# Mutating a nanobody against a Pedobacter DUF1735 protein

The target was a DUF1735 domain-containing protein from Pedobacter.

Target sequence: MRLLQLKKNLFTKIAFMFLVAALTSSCSKDKNNVDDPRAGYPKTVTIEYKVTALSAGLTKLDIRYTNETGADTDLTDQALPFTKTVRKSVAYAESAVVSINSMLPGSAKLEIYVDGKPVASSSPSSQQYLSGIAQYAFH

Starting nanobody, numbered sequentially along the chain: QVQLAESGGGLVQPGGSLRLSCSASGGTSGINRMGWYRQAPGKQRELVASIAFDDKGSTNYADSVKGRFTISRDNVEKRVYLEMNNLKPEDTAVYYCNAYDWVNNYWGQGTQVTVSS

Co-folded model of the target and the binder:
């Protein structure tokens, strides 16, 4: 009875030691340090959104942008040129988005900067009603 | 998918009045702005009036209709109305309801307005 109980306890301790060693050995050679796309996240960045008119007569439009909380902020009848700075912590694969809508024709340029560097732009144009988007995914 | 239904068009004498109505149905929670366009034969479609679906409900009008037309809304039901007063022959067109939700523009089938003696 005691000898059988001691064998069970020894077997359980040996199995636990082999399991721990196997886990540490399997983790040591992965490429997680050099090629890990999540490296450096989350990080605090400064995001700047710019919207400028490219056509005469386009003085205002509706603007949506990703705000400090990661939600959308909607502005109606926003005068151009428009600039907005957002400072936030961003996760890997998080998106920053700026969108425009108008019920009028025209052309505009949308730009996103991160820490002063341009990361996305678009230049939508329409003969009837102008809409467009610029988007950047952090990676 | 948003669907728009217009009503209230018709024939009226110069100086008369009409009231257009448009209701949005389907996935309407994202609608940011609704309005009215018109298109006369041989002309391009033009904006008549728009109203925002935010807290303020800001309005815009084409110069040719200012002081004669009034846009209004029901923000909860996603409806818009166009009150058209002192109608002129130049107001004769098909009137289209429009809505947009930051992804798409949606259009109604149109309602004819004819101003003629």
């Amino acid at each position: 009875m005691r000898l059988l109980q001691l064998k069970k306890n020894l077997f359980t301790k040996i199995a636990f030691m082999f399991l721990v060693a196997a886990l540490t050995s399997s983790c040591s050679k992965d490429k997680n340090n050099v090629d890990d796309p999540r490296a450096g996240y989350p990080k605090t960045v400064t995001i700047e959104y710019k919207v400028t008119a490219l056509s005469a007569g386009l003085t205002k439009l509706d603007i949506r942008y990703t705000n400090e909380t990661g939600a959308d902020t909607d502005l109606t009848d926003q005068a151009l040129p428009f600039t907005k700075t957002v400072r936030k912590s961003v996760a890997y694969a998080e998106s920053a988005v700026v969108s425009i809508n108008s019920m009028l024709p025209g052309s505009a340029k949308l730009e996103i900067y991160v820490d002063g560097k341009p990361v996305a732009s678009s230049s939508p144009s329409s003969q009837q009603y102008l809409s467009g988007i610029a988007q950047y995914a952090f990676h | 998918q948003v669907q728009l239904a217009e009503s209230g068009g018709g024939l009226v004498q110069p100086g008369g009045s009409l009231r257009l109505s448009c209701s949005a149905s389907g996935g309407t929670s994202g609608i940011n702005r609704m309005g009215w366009y018109r298109q006369a034969p041989g002309k391009q479609r033009e904006l008549v009036a728009s109203i925002a679906f935010d807290d303020k409900g800001s309005t815009n009008y084409a110069d040719s209709v200012k002081g004669r037309f009034t846009i209004s809304r029901d923000n909860v039901e996603k409806r818009v109305y166009l009150e058209m007063n002192n109608l002129k022959p130049e107001d004769t067109a098909v009137y289209y309801c429009n809505a947009y939700d930051w992804v798409n523009n949606y259009w109604g089938q149109g309602t004819q307005v004819t101003v003629s003696s």

All structures and mutation effects described here came from computer predictions, and none was measured in an experiment.

Mutant 1. The mutation p.Ser58Lys replaced a serine in the nanobody's CDR2 that only grazed the target's Asp77. It was predicted to be neutral, so the starting design remained the current lead. The lysine rested against Asp77 but also came near the target's Lys60, and repulsion between the two positive charges may have cancelled any gain.

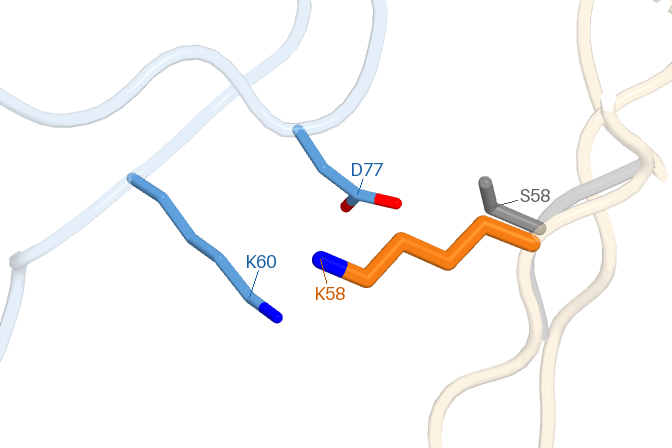
The p.Ser58Lys site, with the old side chain in gray, the new one in orange, and target residues Lys60 and Asp77 in blue. Throughout, dashed lines are the polar contacts of just the one model drawn; the description keeps to bonds found in a majority of the models.

Mutant 2. In CDR3, p.Tyr100Val swapped out an aromatic ring that lay against the target's Asn101. Predicted affinity was lower. Valine hardly reached Asn101, which suggests that it was too short to cover the surface the tyrosine had occupied.

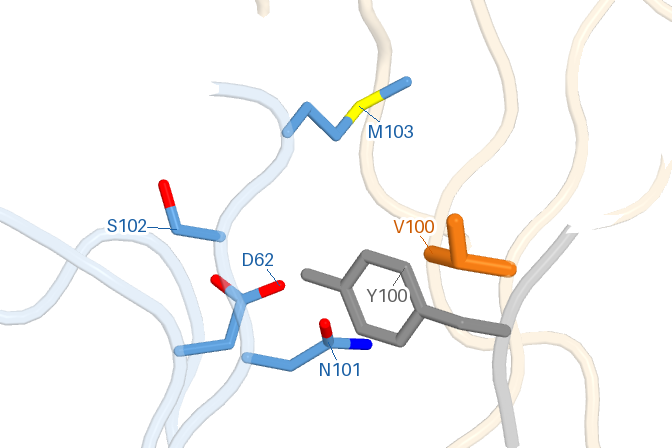
The p.Tyr100Val mutation beside target residues Asp62, Asn101, Ser102 and Met103.

Mutant 3. Also in CDR3, p.Trp102Arg replaced a tryptophan spread across the target's Asp62, Ile63, Arg64, Asp74, Ser99 and Ile100, all in strands. This was predicted to weaken binding greatly. The arginine formed a salt bridge with the target's Asp72 and a backbone hydrogen bond to its Asn101, but lay against the positive Arg64. The nanobody shifted, and its Asn32 lost a hydrogen bond to Asp62. Loss of the broad ring and charge repulsion probably both contributed.

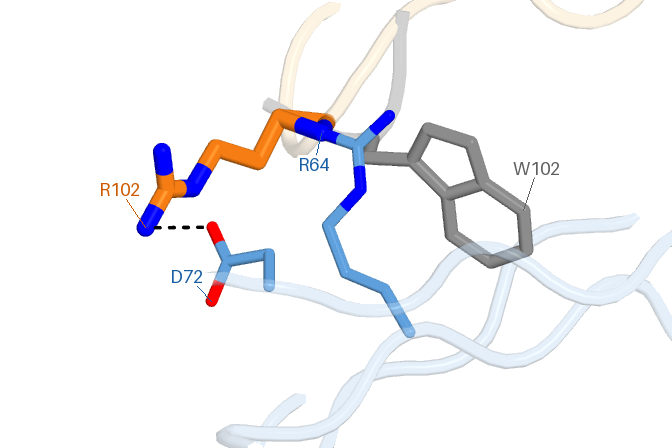
The p.Trp102Arg mutation with target residues Arg64 and Asp72, the old binder overlaid on the new pose.

Mutant 4. The CDR1 mutation p.Asn32Glu changed a residue that hydrogen-bonded to the target's Asp62. The result was a poorer predicted binder. Glutamate touched the target's Thr76 but brought a negative charge close to its Asp62 and Asp74, an acidic pair likely to repel it.

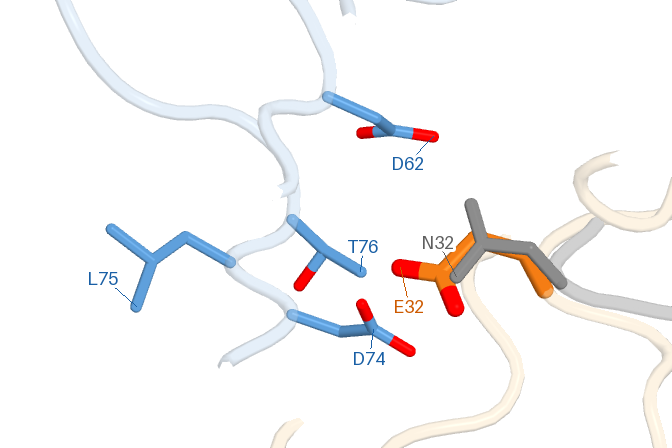
The p.Asn32Glu mutation among target residues Asp62, Asp74, Leu75 and Thr76.

Mutant 5. At the same position, p.Asn32Val exchanged the hydrogen-bonding partner of the target's Asp62 for a branched hydrocarbon. It was predicted to strengthen binding, and this mutant became the current lead. Valine sat against Asp62, while the nanobody's Tyr100 gained contact with the target's Ser102 and the backbone of the nanobody's Asp101 hydrogen-bonded to the target's Asn101. A compact, uncharged side chain here may have let CDR3 settle more closely.

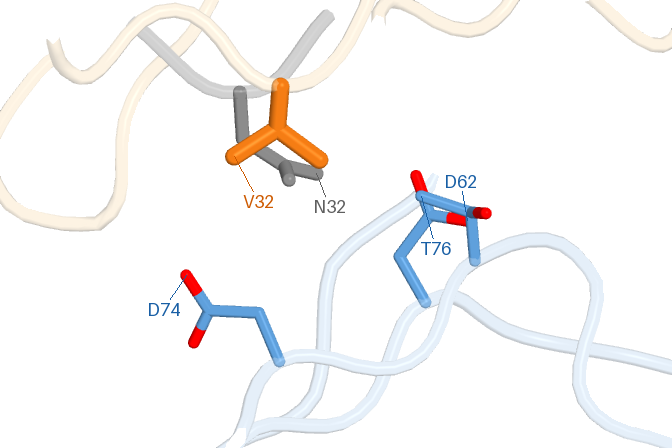
The p.Asn32Val mutation with target residues Asp62, Asp74 and Thr76.

Mutant 6. Next door, p.Arg33His replaced an arginine that made salt bridges with the target's Asp62 and Asp77 and leaned on its Met103. Predicted affinity was far lower. The complex could not be modelled with confidence, leaving no new contacts to interpret. Histidine, being shorter and mostly uncharged, presumably could not bridge the two aspartates.

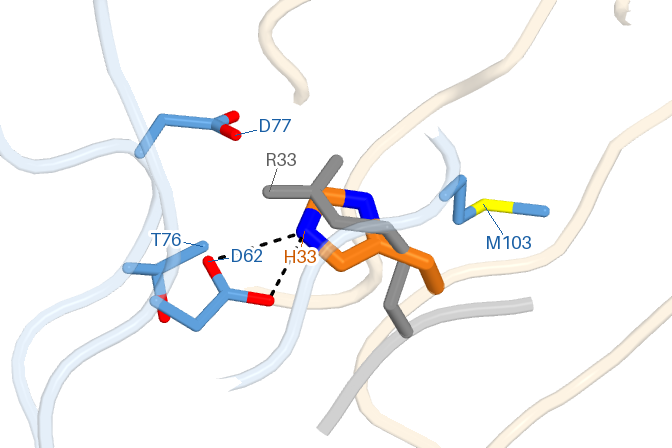
The p.Arg33His mutation with target residues Asp62, Thr76, Asp77 and Met103.

Mutant 7. The mutation p.Asp101Thr altered the CDR3 residue whose backbone hydrogen-bonded to the target's Asn101. It was predicted to be strongly deleterious. Threonine held no consistent contact with the target, and the nanobody's Leu47 and Tyr100 lost their packing against the target's Met103 and Ser102, respectively. Since the original bond used the backbone, the aspartate side chain may have acted indirectly by shaping the loop.

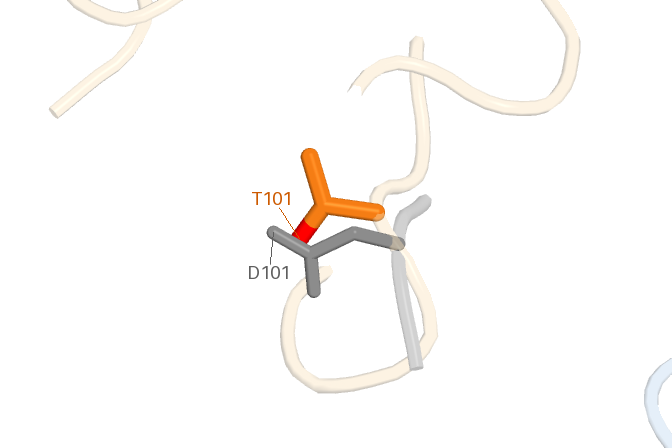
The p.Asp101Thr mutation, with no target residue near enough to draw.

Mutant 8. Back in CDR1, p.Val32Ala trimmed the valine that rested on the target's Asp62. This was predicted to weaken binding. Alanine made no stable contact, and although the nanobody's Tyr100 now touched Asp62, both CDR3 contacts that had arrived with valine disappeared. The nanobody's Trp102 also lost the target's Ser99. Position 32 seemed to need enough bulk to reach the surface.

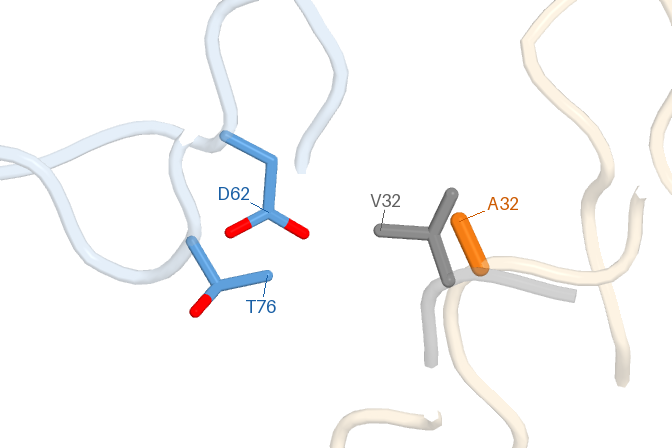
The p.Val32Ala mutation next to target residues Asp62 and Thr76.

Mutant 9. With p.Asp101Tyr, a large ring replaced the CDR3 aspartate whose backbone bonded to the target's Asn101. The mutant was a much poorer predicted binder. No reliable binding arrangement emerged, so contacts could not explain the result, though it fit the idea that aspartate supported the loop's shape.

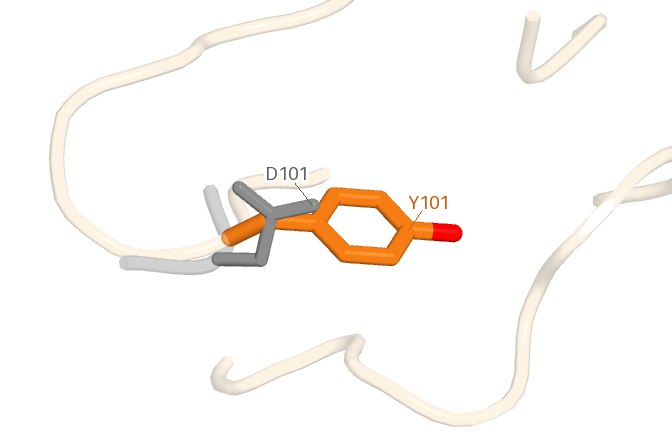
The p.Asp101Tyr mutation, with no target residue within drawing range.

Mutant 10. In CDR2, p.Asp54Tyr replaced an aspartate that touched and hydrogen-bonded to the target's Thr76. Predicted affinity was much lower. Tyrosine lay against the target's Asp74 and Thr76 without that bond, and the nanobody's Ser58 gained a hydrogen bond to the target's Asp77. In CDR3, Tyr100 lost the target's Ser102 and Asp101 lost its bond to the target's Asn101, hinting that the nanobody sat differently.

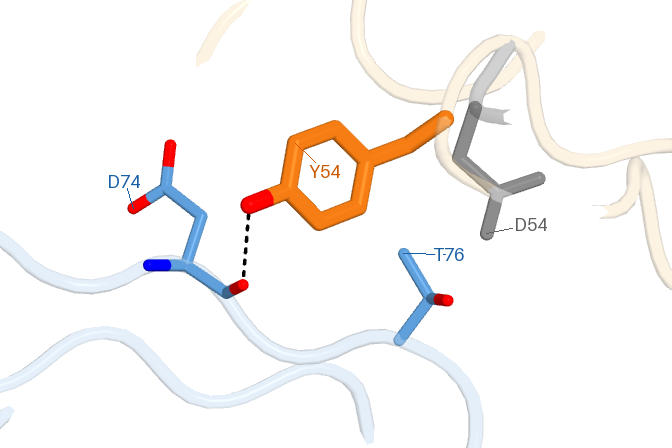
The p.Asp54Tyr mutation with target residues Asp74 and Thr76, the old binder overlaid on the new pose.

Mutant 11. The mutation p.Asp54Thr put a small polar residue in place of the same aspartate beside the target's Thr76. It was predicted to weaken binding sharply. Threonine kept both the packing and the hydrogen bond, so local contacts did not explain the drop. The nanobody's Tyr100 gained contact with the target's Asp62, but the same CDR3 contacts vanished as with p.Asp54Tyr. Aspartate may have helped to position the nanobody as a whole.

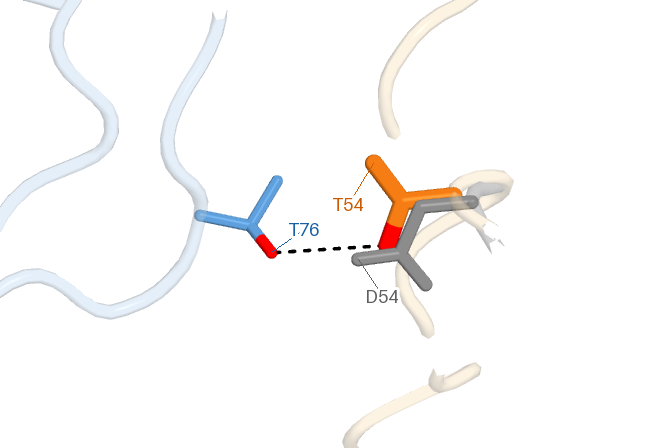
The p.Asp54Thr mutation with target residue Thr76, the old binder overlaid on the new pose.

Mutant 12. Two mutations came together: p.Ser58Thr, at the CDR2 serine that brushed the target's Asp77, and p.Asn104Ser, at a CDR3 residue with no consistent target contact. The pair was predicted to be beneficial, and both joined Val32 in the current lead. Thr58 packed against Asp77, while Ser104 still made no stable contact. The nanobody's Tyr100 gained the target's Asp62, and the nanobody's Ala52 lost the target's Thr76. Threonine may have added packing without lysine's charge penalty, but neither mutation was tried alone, so neither could be credited.

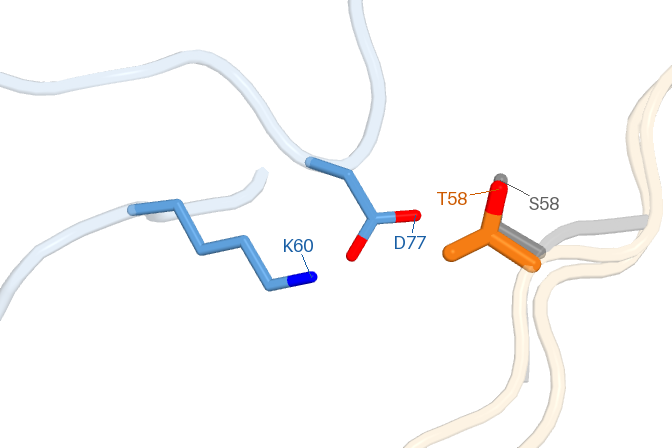
The p.Ser58Thr mutation beside target residues Lys60 and Asp77.

Mutant 13. The mutation p.Arg33Glu reversed the charge of the CDR1 residue that paired with the target's Asp62 and Asp77 and touched its Met103. It was predicted to be highly deleterious. The nanobody could not be placed reliably on the target. Glutamate would probably be repelled by both aspartates, and together with the histidine result this pointed to a need for a long, positive side chain.

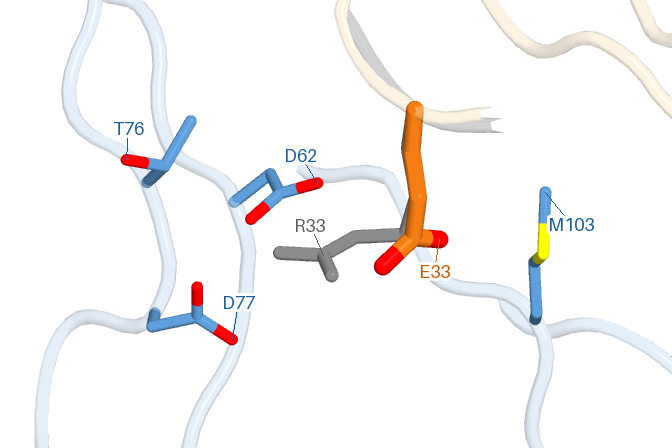
The p.Arg33Glu mutant overlaid on the earlier design's pose, with target residues Asp62, Thr76, Asp77 and Met103.

Mutant 14. In CDR3, p.Asn105Arg lengthened a residue that, in the current lead, only skimmed the target's Asn101. Predicted affinity was higher, and the mutation was carried forward. Arginine hydrogen-bonded to the target's Asn101 and the backbone of its Ser102, and lay against its Tyr129. The nanobody's Tyr100 and Trp102 gave up packing against the target's Asp62 and Asp74, respectively. Arginine's reach and hydrogen-bond donors apparently outweighed those losses.

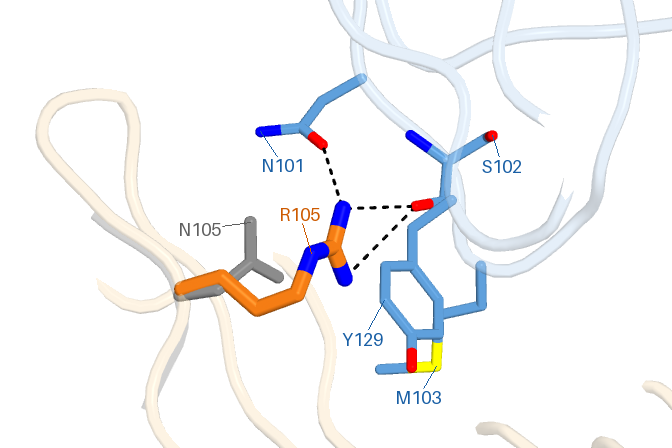
The p.Asn105Arg mutation with target residues Asn101, Ser102, Met103 and Tyr129.

Mutant 15. The CDR3 mutations p.Ala99Pro and p.Tyr100Lys were made together. The alanine had scarcely touched the target's Met103, whereas the tyrosine covered the target's Asn101, Ser102 and Met103 and hydrogen-bonded to its Asp62 and Ser102 backbone. The combination was a far poorer predicted binder, with no trustworthy model of the complex. Proline could have distorted the backbone, and lysine lacked the aromatic ring, but their effects could not be separated.

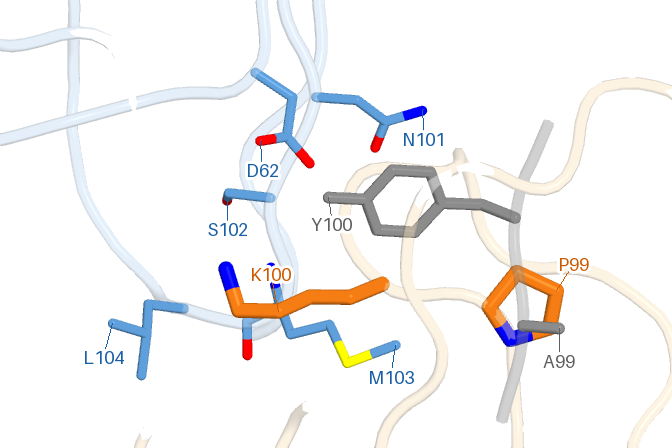
The p.Ala99Pro and p.Tyr100Lys mutant overlaid on the earlier design's pose, with target residues Asp62, Asn101, Ser102, Met103 and Leu104.

Mutant 16. The mutation p.Asp101Leu put a hydrophobic side chain on the CDR3 residue whose backbone bonded to the target's Asn101. Binding was predicted to weaken greatly. Leucine made no lasting target contact. The nanobody's Asn60 and Trp102 backbone gained hydrogen bonds to the target's Asp77 and Asn101, respectively. However, its Val32 and Asp54 lost their packing, and its Tyr100 lost the bond to the target's Ser102 backbone. As with threonine and tyrosine, an altered loop shape was a plausible cause.

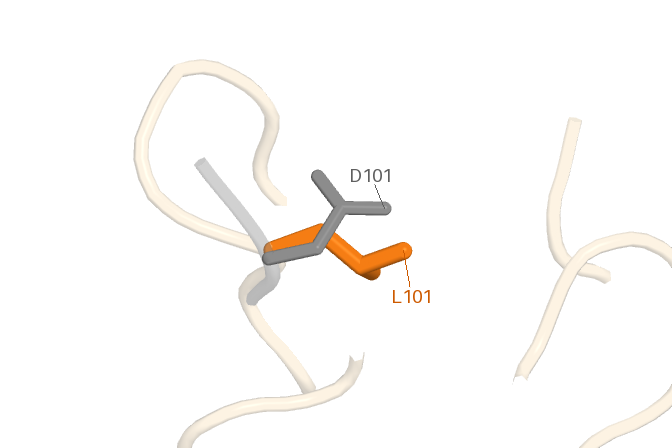
The p.Asp101Leu mutation, with the old binder overlaid on the new pose and no target residue close enough to draw.

The best design was mutant 14, which carried p.Asn32Val, p.Ser58Thr, p.Asn104Ser and p.Asn105Arg. It was a far better predicted binder than the starting nanobody, and its interface was modelled with confidence.

Final sequence: QVQLAESGGGLVQPGGSLRLSCSASGGTSGIVRMGWYRQAPGKQRELVASIAFDDKGTTNYADSVKGRFTISRDNVEKRVYLEMNNLKPEDTAVYYCNAYDWVSRYWGQGTQVTVSS

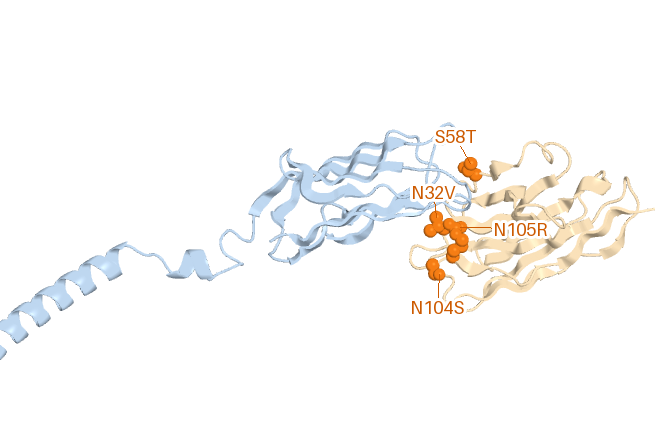
The final complex, with the target in pale blue, the nanobody in pale orange, and the side chains that differ from the start as orange spheres.

Against this target, the predictions favored a binder with arginine at position 33 to bridge the target's Asp62 and Asp77. They also favored two aromatic residues in CDR3: Trp102 across the target's strands, and Tyr100 along its Asn101 to Met103 stretch. Valine was the best residue tried at binder position 32, and arginine at 105 added hydrogen bonds while reaching the target's Tyr129. Aspartate was preferred at binder positions 54 and 101, for reasons the direct contacts did not fully explain, while Thr58 and Ser104 were supported only as a pair. The nanobody's Tyr37, Leu47, Asn98 and Trp107 together covered the target's Met103, Leu104 and Tyr129, though they were never mutated.

The predictions argued against putting glutamate at binder position 32 or 33, beside the target's aspartates, and against shortening Val32 or Arg33. They also disfavored giving up either of those aromatic rings or replacing Asp54 or Asp101, even where the replacement kept the same local contacts.